Minibinder variants against Ubiquitin-like domain-containing protein

The target is Ubiquitin-like domain-containing protein, with the sequence: MMELIIKGLNGEPQTVTVTASTTVGELKQLIAQRFQVPPSRQKLCMSNGHTIHLDNDLKTVSAYGLSSGTSVSLLILSRPVPFQVFIKNEKGQTKTYDVTEDETVDSLQRKIFNKERTPVDQQRLIYSGRQLESDKKLKDYDITSGSTIYMNLRLRGG

The starting minibinder is: SMKERIAEMFLRMIREKVREYEEKYPEEDFSDVKINAEEAVLELLRKSASMSYAELYRKAQGIFENAETLLQMLADELQ

This is the structural model for those sequences.
């Protein structure tokens, strides 16, 4: 168990309690509760003789060398940082897509068309057992950084 | 007042440091650091009635040092 000191530019530093196995993504969720800032608007670093970015949400805080009493600097961004999702197609291929927190399903579908050439009206996207509706946002389905979305092709018989 | 002069000194220091980074790394956007650091110093001044001069100085210095760390983080993204 370790206590990290989160130093935003505004307000007093605040402590957050984590474990060595806590990921940077999980840390950003805890900071979001404390500072009321979504993870996509957070940049975190520490200084250890050099500036160390905590930019891989899947790495643990211990893998970055954080320990109890470590200060973590927080920058709150005016625009969200894009994050990556994975689209697994019916051929078993997985392609990576950059999306933002307010991304619509329709916008993601257009990105898939641009890269994989699958027409939007043939794309059926499934996440956690639910088919994604084009007028909804990815966050409406709890899609976050590193989520895998399955794509089925809508085939039309003659 | 002397508290206003302390705050103005740190606002000037922040602006000069950001300018140094903008000149050295013209491709990077440092505006989020600049705006947040300036707002933090101004908020500190607004709360300063309950602070000694030394406490105000120490807290403003902490804001400046944190801003420097964040500026360097952004600069390092340019490799």
């Amino acid at each position: 168990m370790m206590e990290l000191i989160i130093k935003g530019l505004n307000g007093e530093p605040q402590t957050v309690t984590v474990t060595a196995s806590t990921t940077v993504g999980e840390l950003k969720q805890l900071i979001a509760q404390r500072f009321q800032v979504p993870p996509s608007r957070q940049k975190l670093c520490m200084s250890n003789g050099h500036t160390i970015h905590l930019d891989n949400d899947l790495k643990t805080v211990s893998a970055y060398g954080l320990s109890s009493g470590t200060s973590v600097s927080l920058l709150i961004l005016s625009r969200p940082v894009p994050f990556q999702v994975f689209i697994k197609n019916e051929k078993g291929q997985t392609k990576t897509y950059d999306v933002t927190e307010d991304e619509t399903v329709d916008s993601l579908q257009r990105k898939i068309f641009n890269k994989e050439r699958t027409p939007v009206d043939q794309q059926r996207l499934i996440y956690s057992g639910r088919q994604l509706e084009s007028d909804k946002k990815l966050k409406d389905y709890d899609i976050t950084s590193g989520s895998t979305i399955y794509m089925n092709l809508r085939l039309r018989g003659g | 007042s002397m508290k206003e002069r302390i705050a103005e000194m740190f606002l000037r220091m922040i602006r000069e440091k950001v300018r140094e980074y903008e000149e050295k790394y013209p491709e990077e956007d440092f505006s989020d650091v600049k705006i947040n650091a300036e707002e933090a110093v101004l908020e500190l001044l607004r709360k300063s009635a309950s602070m000694s001069y030394a406490e105000l100085y120490r807290k403003a210095q902490g804001i400046f040092e944190n801003a420097e760390t964040l500026l360097q983080m952004l600069a390092d993204e340019l490799q």

Every structure and every effect on binding described here is a computer prediction, and none has been measured.

The first step, Asp32→Asn in binder helix 2, ranks far worse than the starting design. Asp32 rests against target Leu77 and hydrogen-bonds to both the backbone and side chain of target Ser78. Asparagine is similar in shape but uncharged, and with it the complex cannot be modelled reliably, so there are no new contacts to explain the drop. The starting design remains the parent sequence.

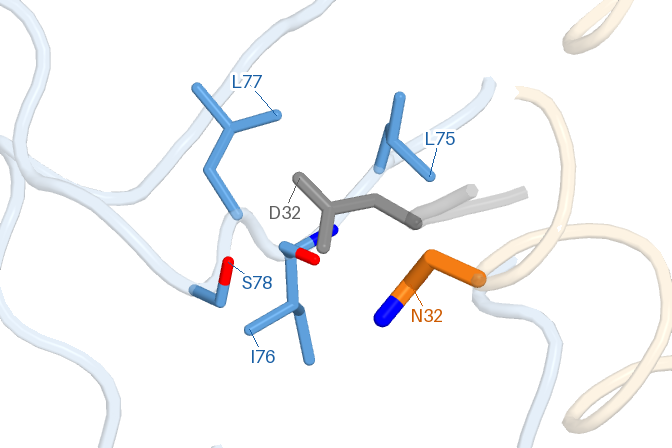
Asp32→Asn, with the old side chain in gray, the new one in orange, and target Leu75, Ile76, Leu77 and Ser78 in blue. Here and below, any dashes link polar atoms that lie close in one sampled model; the description keeps to bonds found in a majority of the models.

Ala67→Trp, in helix 3, gives a much poorer predicted binder. The alanine only grazes target Leu9, and the tryptophan variant has no dependable placement on the target. A plausible inference is that the large indole ring does not fit the space around this position.

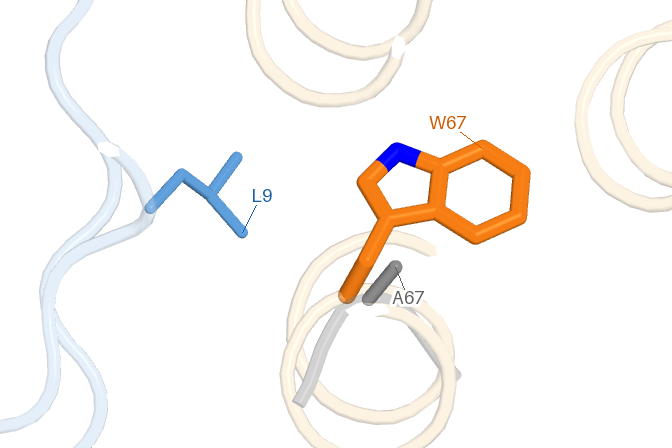
Ala67→Trp beside target Leu9.

With Asp32→Tyr, predicted affinity is far lower. The tyrosine gives up target Leu77 and Ser78 to lie against target Leu75 and Ile76, hydrogen-bonding to the latter's backbone. Binder Asn36 loses its own bond to that backbone, and binder Val33 and Ala40 lose their packing. The ring may be displacing its helix 2 neighbours, a cost that new contacts from binder Met73 and Asp76 do not appear to repay.

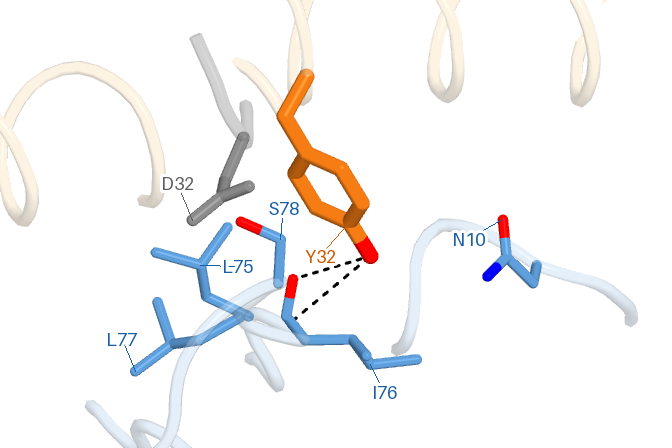
Asp32→Tyr with target Asn10, Leu75, Ile76, Leu77 and Ser78.

Thr69→Ile, in helix 3, improves the modelled interface. The threonine sits just within reach of target Cys45, Ser47, Thr51 and Ser73, whereas isoleucine settles against target Ser47. Both side chains branch close to the backbone, but isoleucine is larger and has no hydroxyl to pull away from water, so it probably fills the gap over these strands more comfortably. This variant becomes the parent sequence.

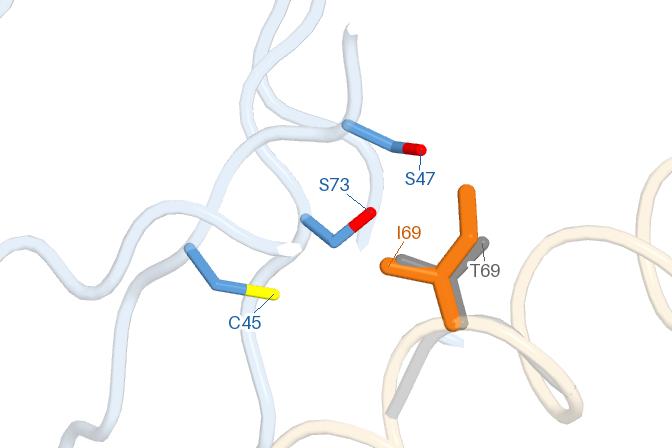
Thr69→Ile near target Cys45, Ser47 and Ser73.

Asp32→Thr ranks about level with the new parent sequence. Threonine trades the contacts with target Leu77 and Ser78 for packing against target Leu75, and binder Asn36 loses its bond to the target Ile76 backbone. Neither the charge nor the bonds to target Ser78 seem indispensable in this background. The contacts do not explain why threonine is tolerated when asparagine is not. Asp32 stays.

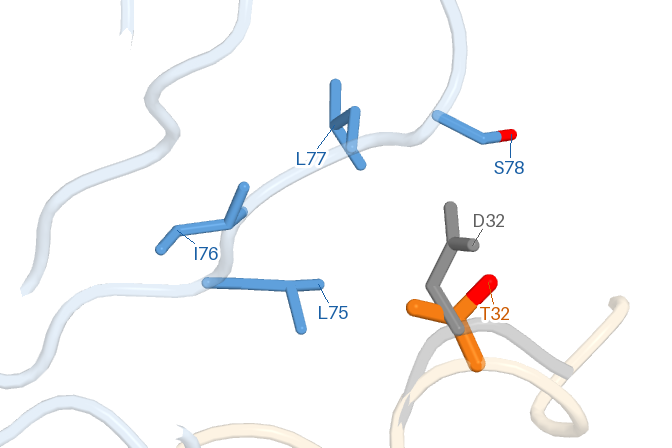
Asp32→Thr alongside target Leu75, Ile76, Leu77 and Ser78.

Predicted affinity is essentially unchanged by Asn66→Met in helix 3. The asparagine touches target Leu9 and hydrogen-bonds to target Ser73 and the target Lys7 backbone. Methionine drops those bonds and lies along target Lys7, Gly8, Leu9 and Ser73. Elsewhere, binder Asp32, Asn36 and Met73 gain packing while Ile69 and Leu70 lose some. The gains seem to offset the losses, and the swap is not kept.

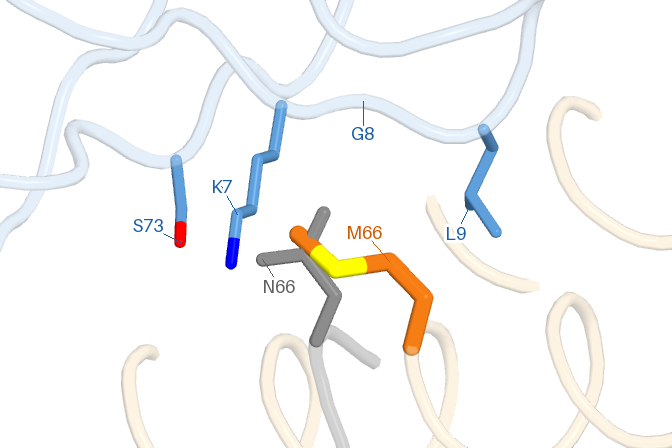
Asn66→Met with target Lys7, Gly8, Leu9 and Ser73.

The modelled interface deteriorates sharply with Leu74→Ala in binder helix 3. This leucine presses against target Lys43 and Leu75, while alanine keeps no lasting contact with the target. A methyl group is presumably too short to cover the nonpolar parts of those side chains, and a new contact between binder Ala40 and target Leu9 does not make up the difference.

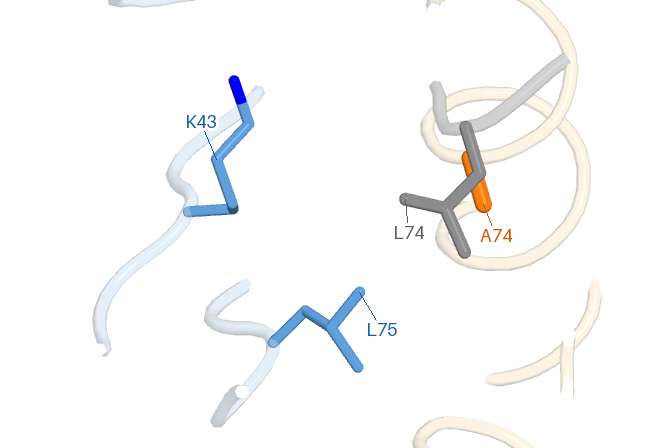
Binder Leu74→Ala opposite target Lys43 and Leu75.

At the same binder position, Leu74→Phe makes little difference to the ranking. The ring retains target Lys43 and Leu75 and also reaches target His53, which fits the idea that this site needs nonpolar bulk. Binder Asp32 and Asn36 gain packing, but binder Asn66 loses its hydrogen bonds and its contact with target Leu9. The parent sequence keeps leucine.

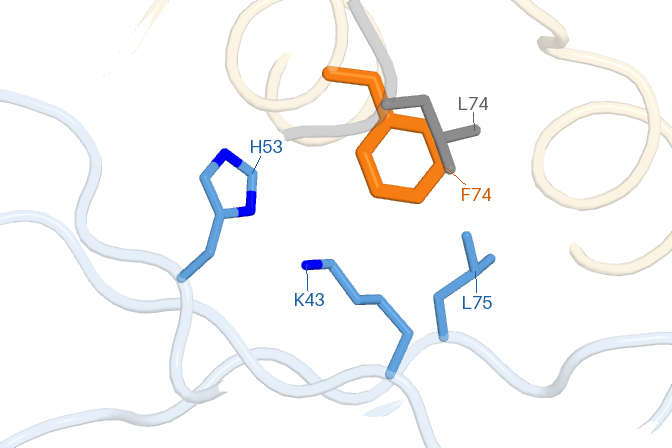
Binder Leu74→Phe with target Lys43, His53 and Leu75.

Val33→Trp, in helix 2, yields neither a better nor a poorer predicted binder. Valine sits against target Leu75, whereas the much larger tryptophan only skims target Leu9 and Leu75. The extra bulk adds no close packing, and the valine contact appears to be one the interface can spare. The swap is set aside.

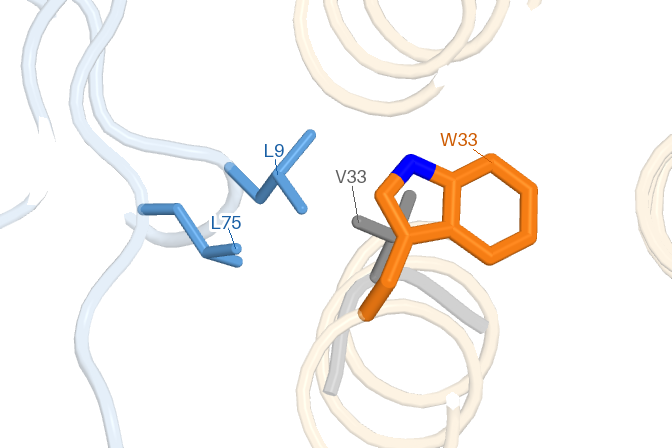
Val33→Trp near target Leu9 and Leu75.

Predicted affinity is higher with Asn36→Gln, also in helix 2. Glutamine preserves the contact with target Leu9 and the hydrogen bond to the target Ile76 backbone, and it now packs against that isoleucine as well. The extra methylene probably lets the side chain cover more surface while its amide keeps the same partner. The parent sequence now carries Thr69→Ile + Asn36→Gln.

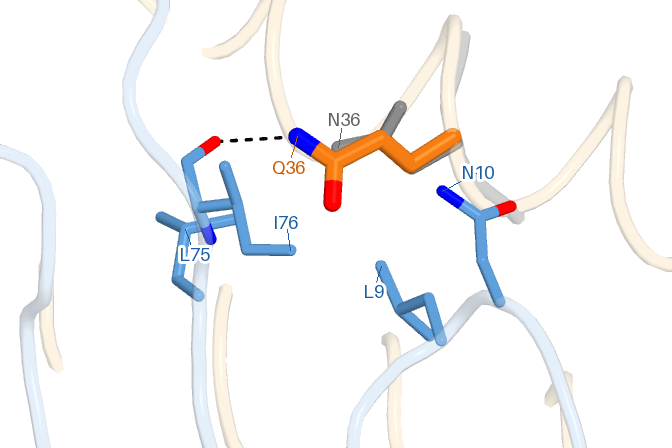
Asn36→Gln among target Leu9, Asn10, Leu75 and Ile76.

The next step, Ile63→Thr in helix 3, leaves the ranking about where it is. Either residue makes only glancing contact with target Leu9. A smaller, more polar side chain seems to matter little this far toward the edge of the site, and Ile63 is retained.

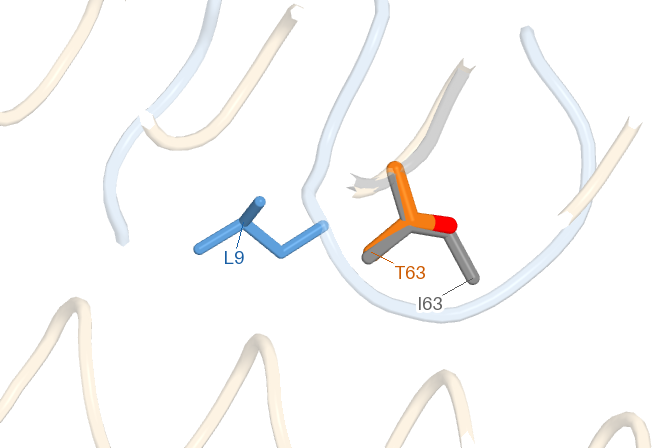
Ile63→Thr beside target Leu9.

With Ala67→Val, the modelled interface holds steady. Valine, like alanine, just brushes target Leu9, and binder Asn66 loses a hydrogen bond that it makes to the target Gly8 backbone in the current parent sequence. Taken with the tryptophan result, this suggests room for a modest increase in size but no reward for it. Alanine stays.

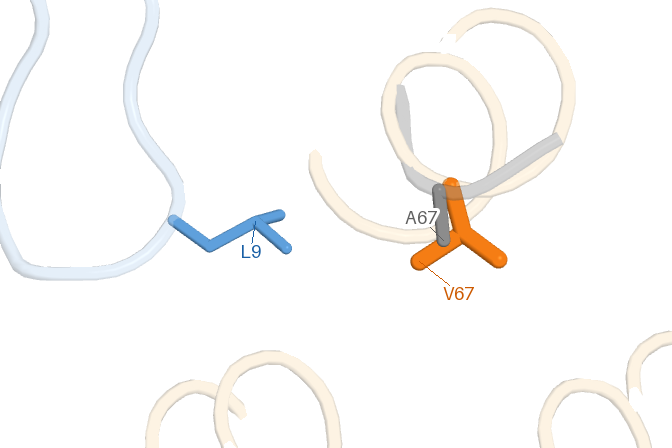
Ala67→Val next to target Leu9.

Leu70→Gln, in helix 3, ranks far worse. The leucine lies in the middle of the interface, against target Leu9, Ser73, Leu74 and Leu75. Glutamine still touches target Leu9 and Leu75, and it forms hydrogen bonds to target Ser73 and the backbone of target Leu74. Burying an amide among leucines likely costs more in lost hydration and nonpolar packing than these bonds return.

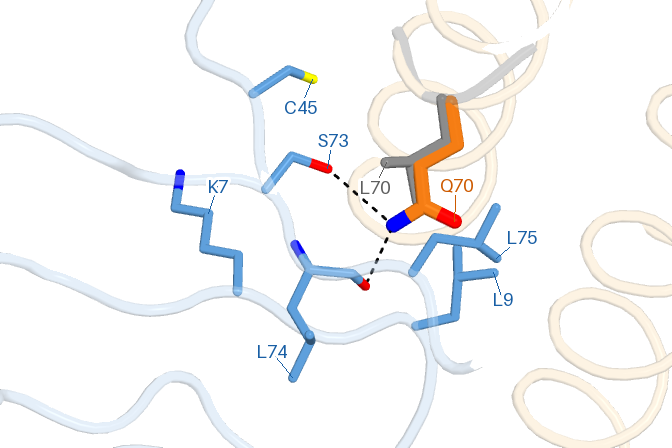
Leu70→Gln surrounded by target Lys7, Leu9, Cys45, Ser73, Leu74 and Leu75.

Ala40→Thr, in helix 2, has no appreciable effect on predicted affinity. In the parent sequence, the alanine is only loosely in touch with target Leu9 and Asn10. Threonine adds a hydrogen bond to the target Leu9 backbone, and binder Val33 gains contact with the same leucine, but binder Gln36 stops packing against target Ile76. These changes may cancel, and the swap is not carried forward.

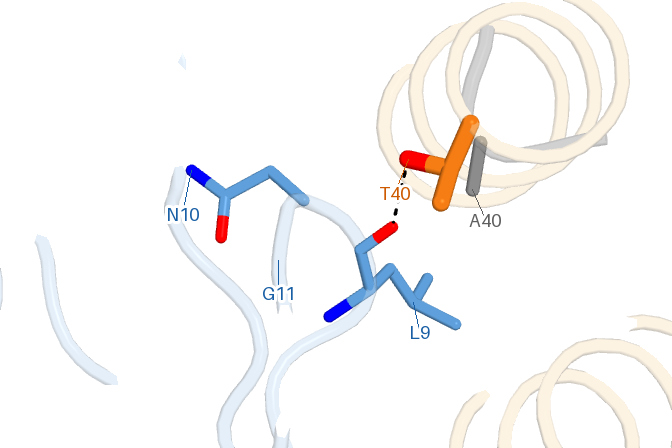
Ala40→Thr by target Leu9, Asn10 and Gly11.

Asp76→Ala, in helix 3, gives a comparable predicted binder. The aspartate leans on target His53 and hydrogen-bonds to it, while alanine has no persistent partner. Binder Glu77 picks up a bond to that histidine and binder Gln72 forms one to target Thr51, although binder Leu74 loses target Lys43. Nearby polar residues apparently cover for the missing carboxylate. The parent sequence is unchanged.

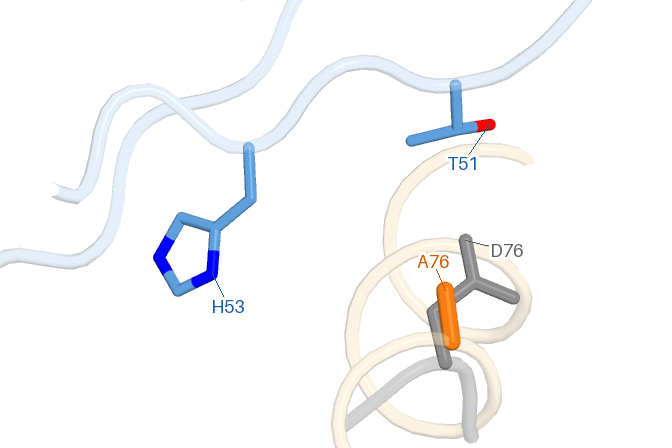
Asp76→Ala facing target Thr51 and His53.

Predicted affinity is lower for the binder swap Leu74→Tyr. Tyrosine meets target Lys43 and Leu75 as leucine does, but binder Met73 loses target Leu75 and binder Asp76 loses target His53, while binder Asp32, Gln36 and Gln72 gain contacts. Since phenylalanine is tolerated here, the hydroxyl is the likely cause, perhaps because it is awkward to bury or shifts this end of the helix.

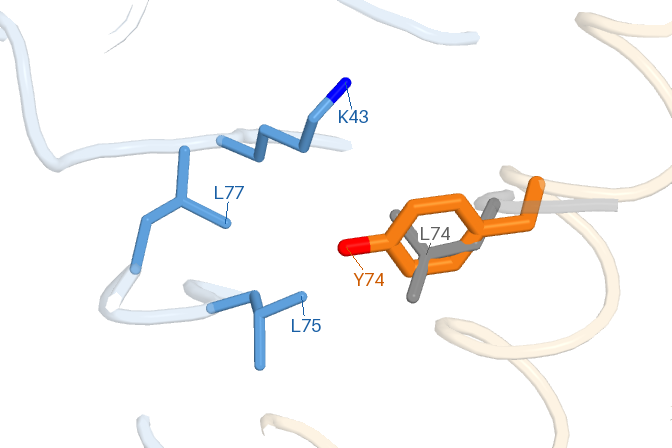
Binder Leu74→Tyr with target Lys43, Leu75 and Leu77.

Glu39→Asp, in helix 2, ranks much the same as the parent sequence. Glutamate scarcely reaches target Asn10, and the shorter aspartate, with the same charge, makes no consistent contact. There seems to be little interaction to lose here, and Glu39 remains.

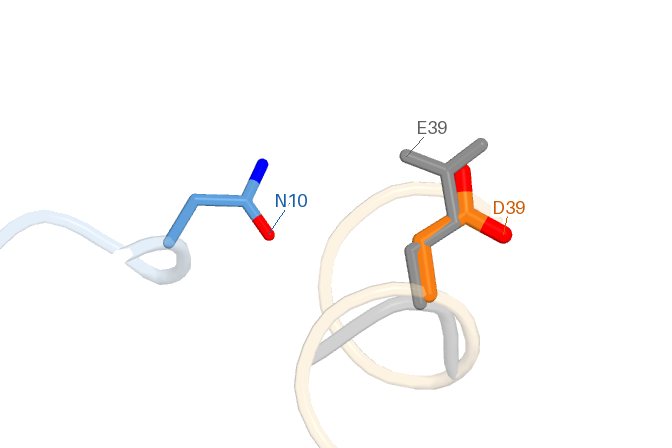
Glu39→Asp near target Asn10.

Asn66→Tyr makes the modelled interface deteriorate greatly. Locally the fit looks good, as the ring spreads over target Lys7, Gly8, Leu9 and Ser73 and keeps the hydrogen bonds to the lysine backbone and the serine, though not to the glycine. However, binder Lys59 loses its salt bridge to target Glu12, and binder Ile69 and Leu70 lose packing, despite gains at binder Gln36, Met73 and Asp76. Methionine causes the same packing losses without penalty, so the broken salt bridge or the strain of fitting a rigid ring is the more plausible explanation.

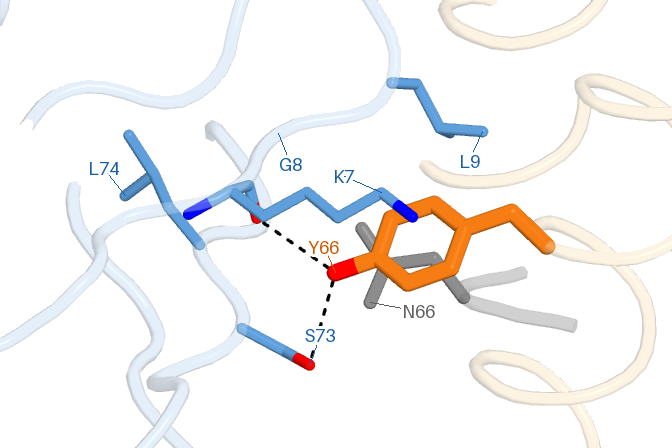
Asn66→Tyr with target Lys7, Gly8, Leu9, Ser73 and Leu74.

After Leu70→Ile, predicted affinity is about the same. Isoleucine holds on to target Leu9, Ser73 and Leu75 but not target Leu74. Further along the helix, binder Gln72 and Glu77 gain contacts while binder Met73, Leu74 and Asp76 lose some. Set against the glutamine result, this suggests that nonpolar character matters more here than exact branching. The swap is not adopted.

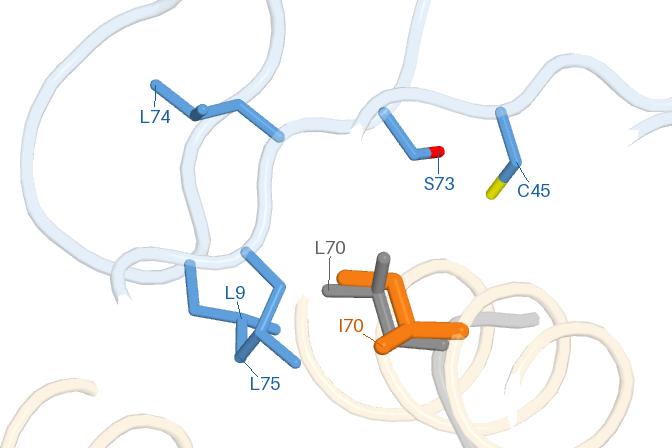
Leu70→Ile among target Leu9, Cys45, Ser73, Leu74 and Leu75.

The best design overall carries Asn36→Gln + Thr69→Ile. It ranks far better than the starting design, and its interface is predicted with confidence. Its sequence is: SMKERIAEMFLRMIREKVREYEEKYPEEDFSDVKIQAEEAVLELLRKSASMSYAELYRKAQGIFENAEILLQMLADELQ

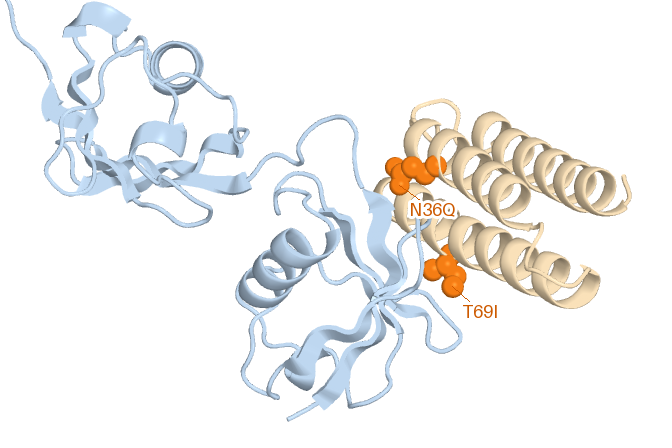
The whole final complex, with the target in pale blue, the binder in pale orange, and the changed side chains Gln36 and Ile69 as orange spheres.

Against this target, the predictions favor a nonpolar face on binder helix 3, laid across the target's strands and the loop residue Leu9. Binder position 70 suits leucine or isoleucine, and position 74 suits leucine or phenylalanine against target Lys43 and Leu75. Isoleucine is preferred to threonine at position 69, beside target Ser47. On helix 2, they favor glutamine at position 36, which both packs against target Ile76 and bonds to its backbone.

Binder position 32 accepts aspartate or threonine, and position 66 accepts asparagine or methionine. The best model also has broad packing by binder Met73 and salt bridges from binder Lys59 and Glu77 to target Glu12 and Lys43, respectively, though no swap tests these directly. Binder positions 33, 39, 40, 63 and 76 are indifferent to the swaps tried.

The predictions disfavor glutamine at binder position 70, alanine or tyrosine at 74, tryptophan at 67, tyrosine at 66, and asparagine or tyrosine at 32. They favor modest extensions that preserve the surrounding contacts over new hydrogen bonds or large rings that come at the expense of the nonpolar center or of neighbouring interactions.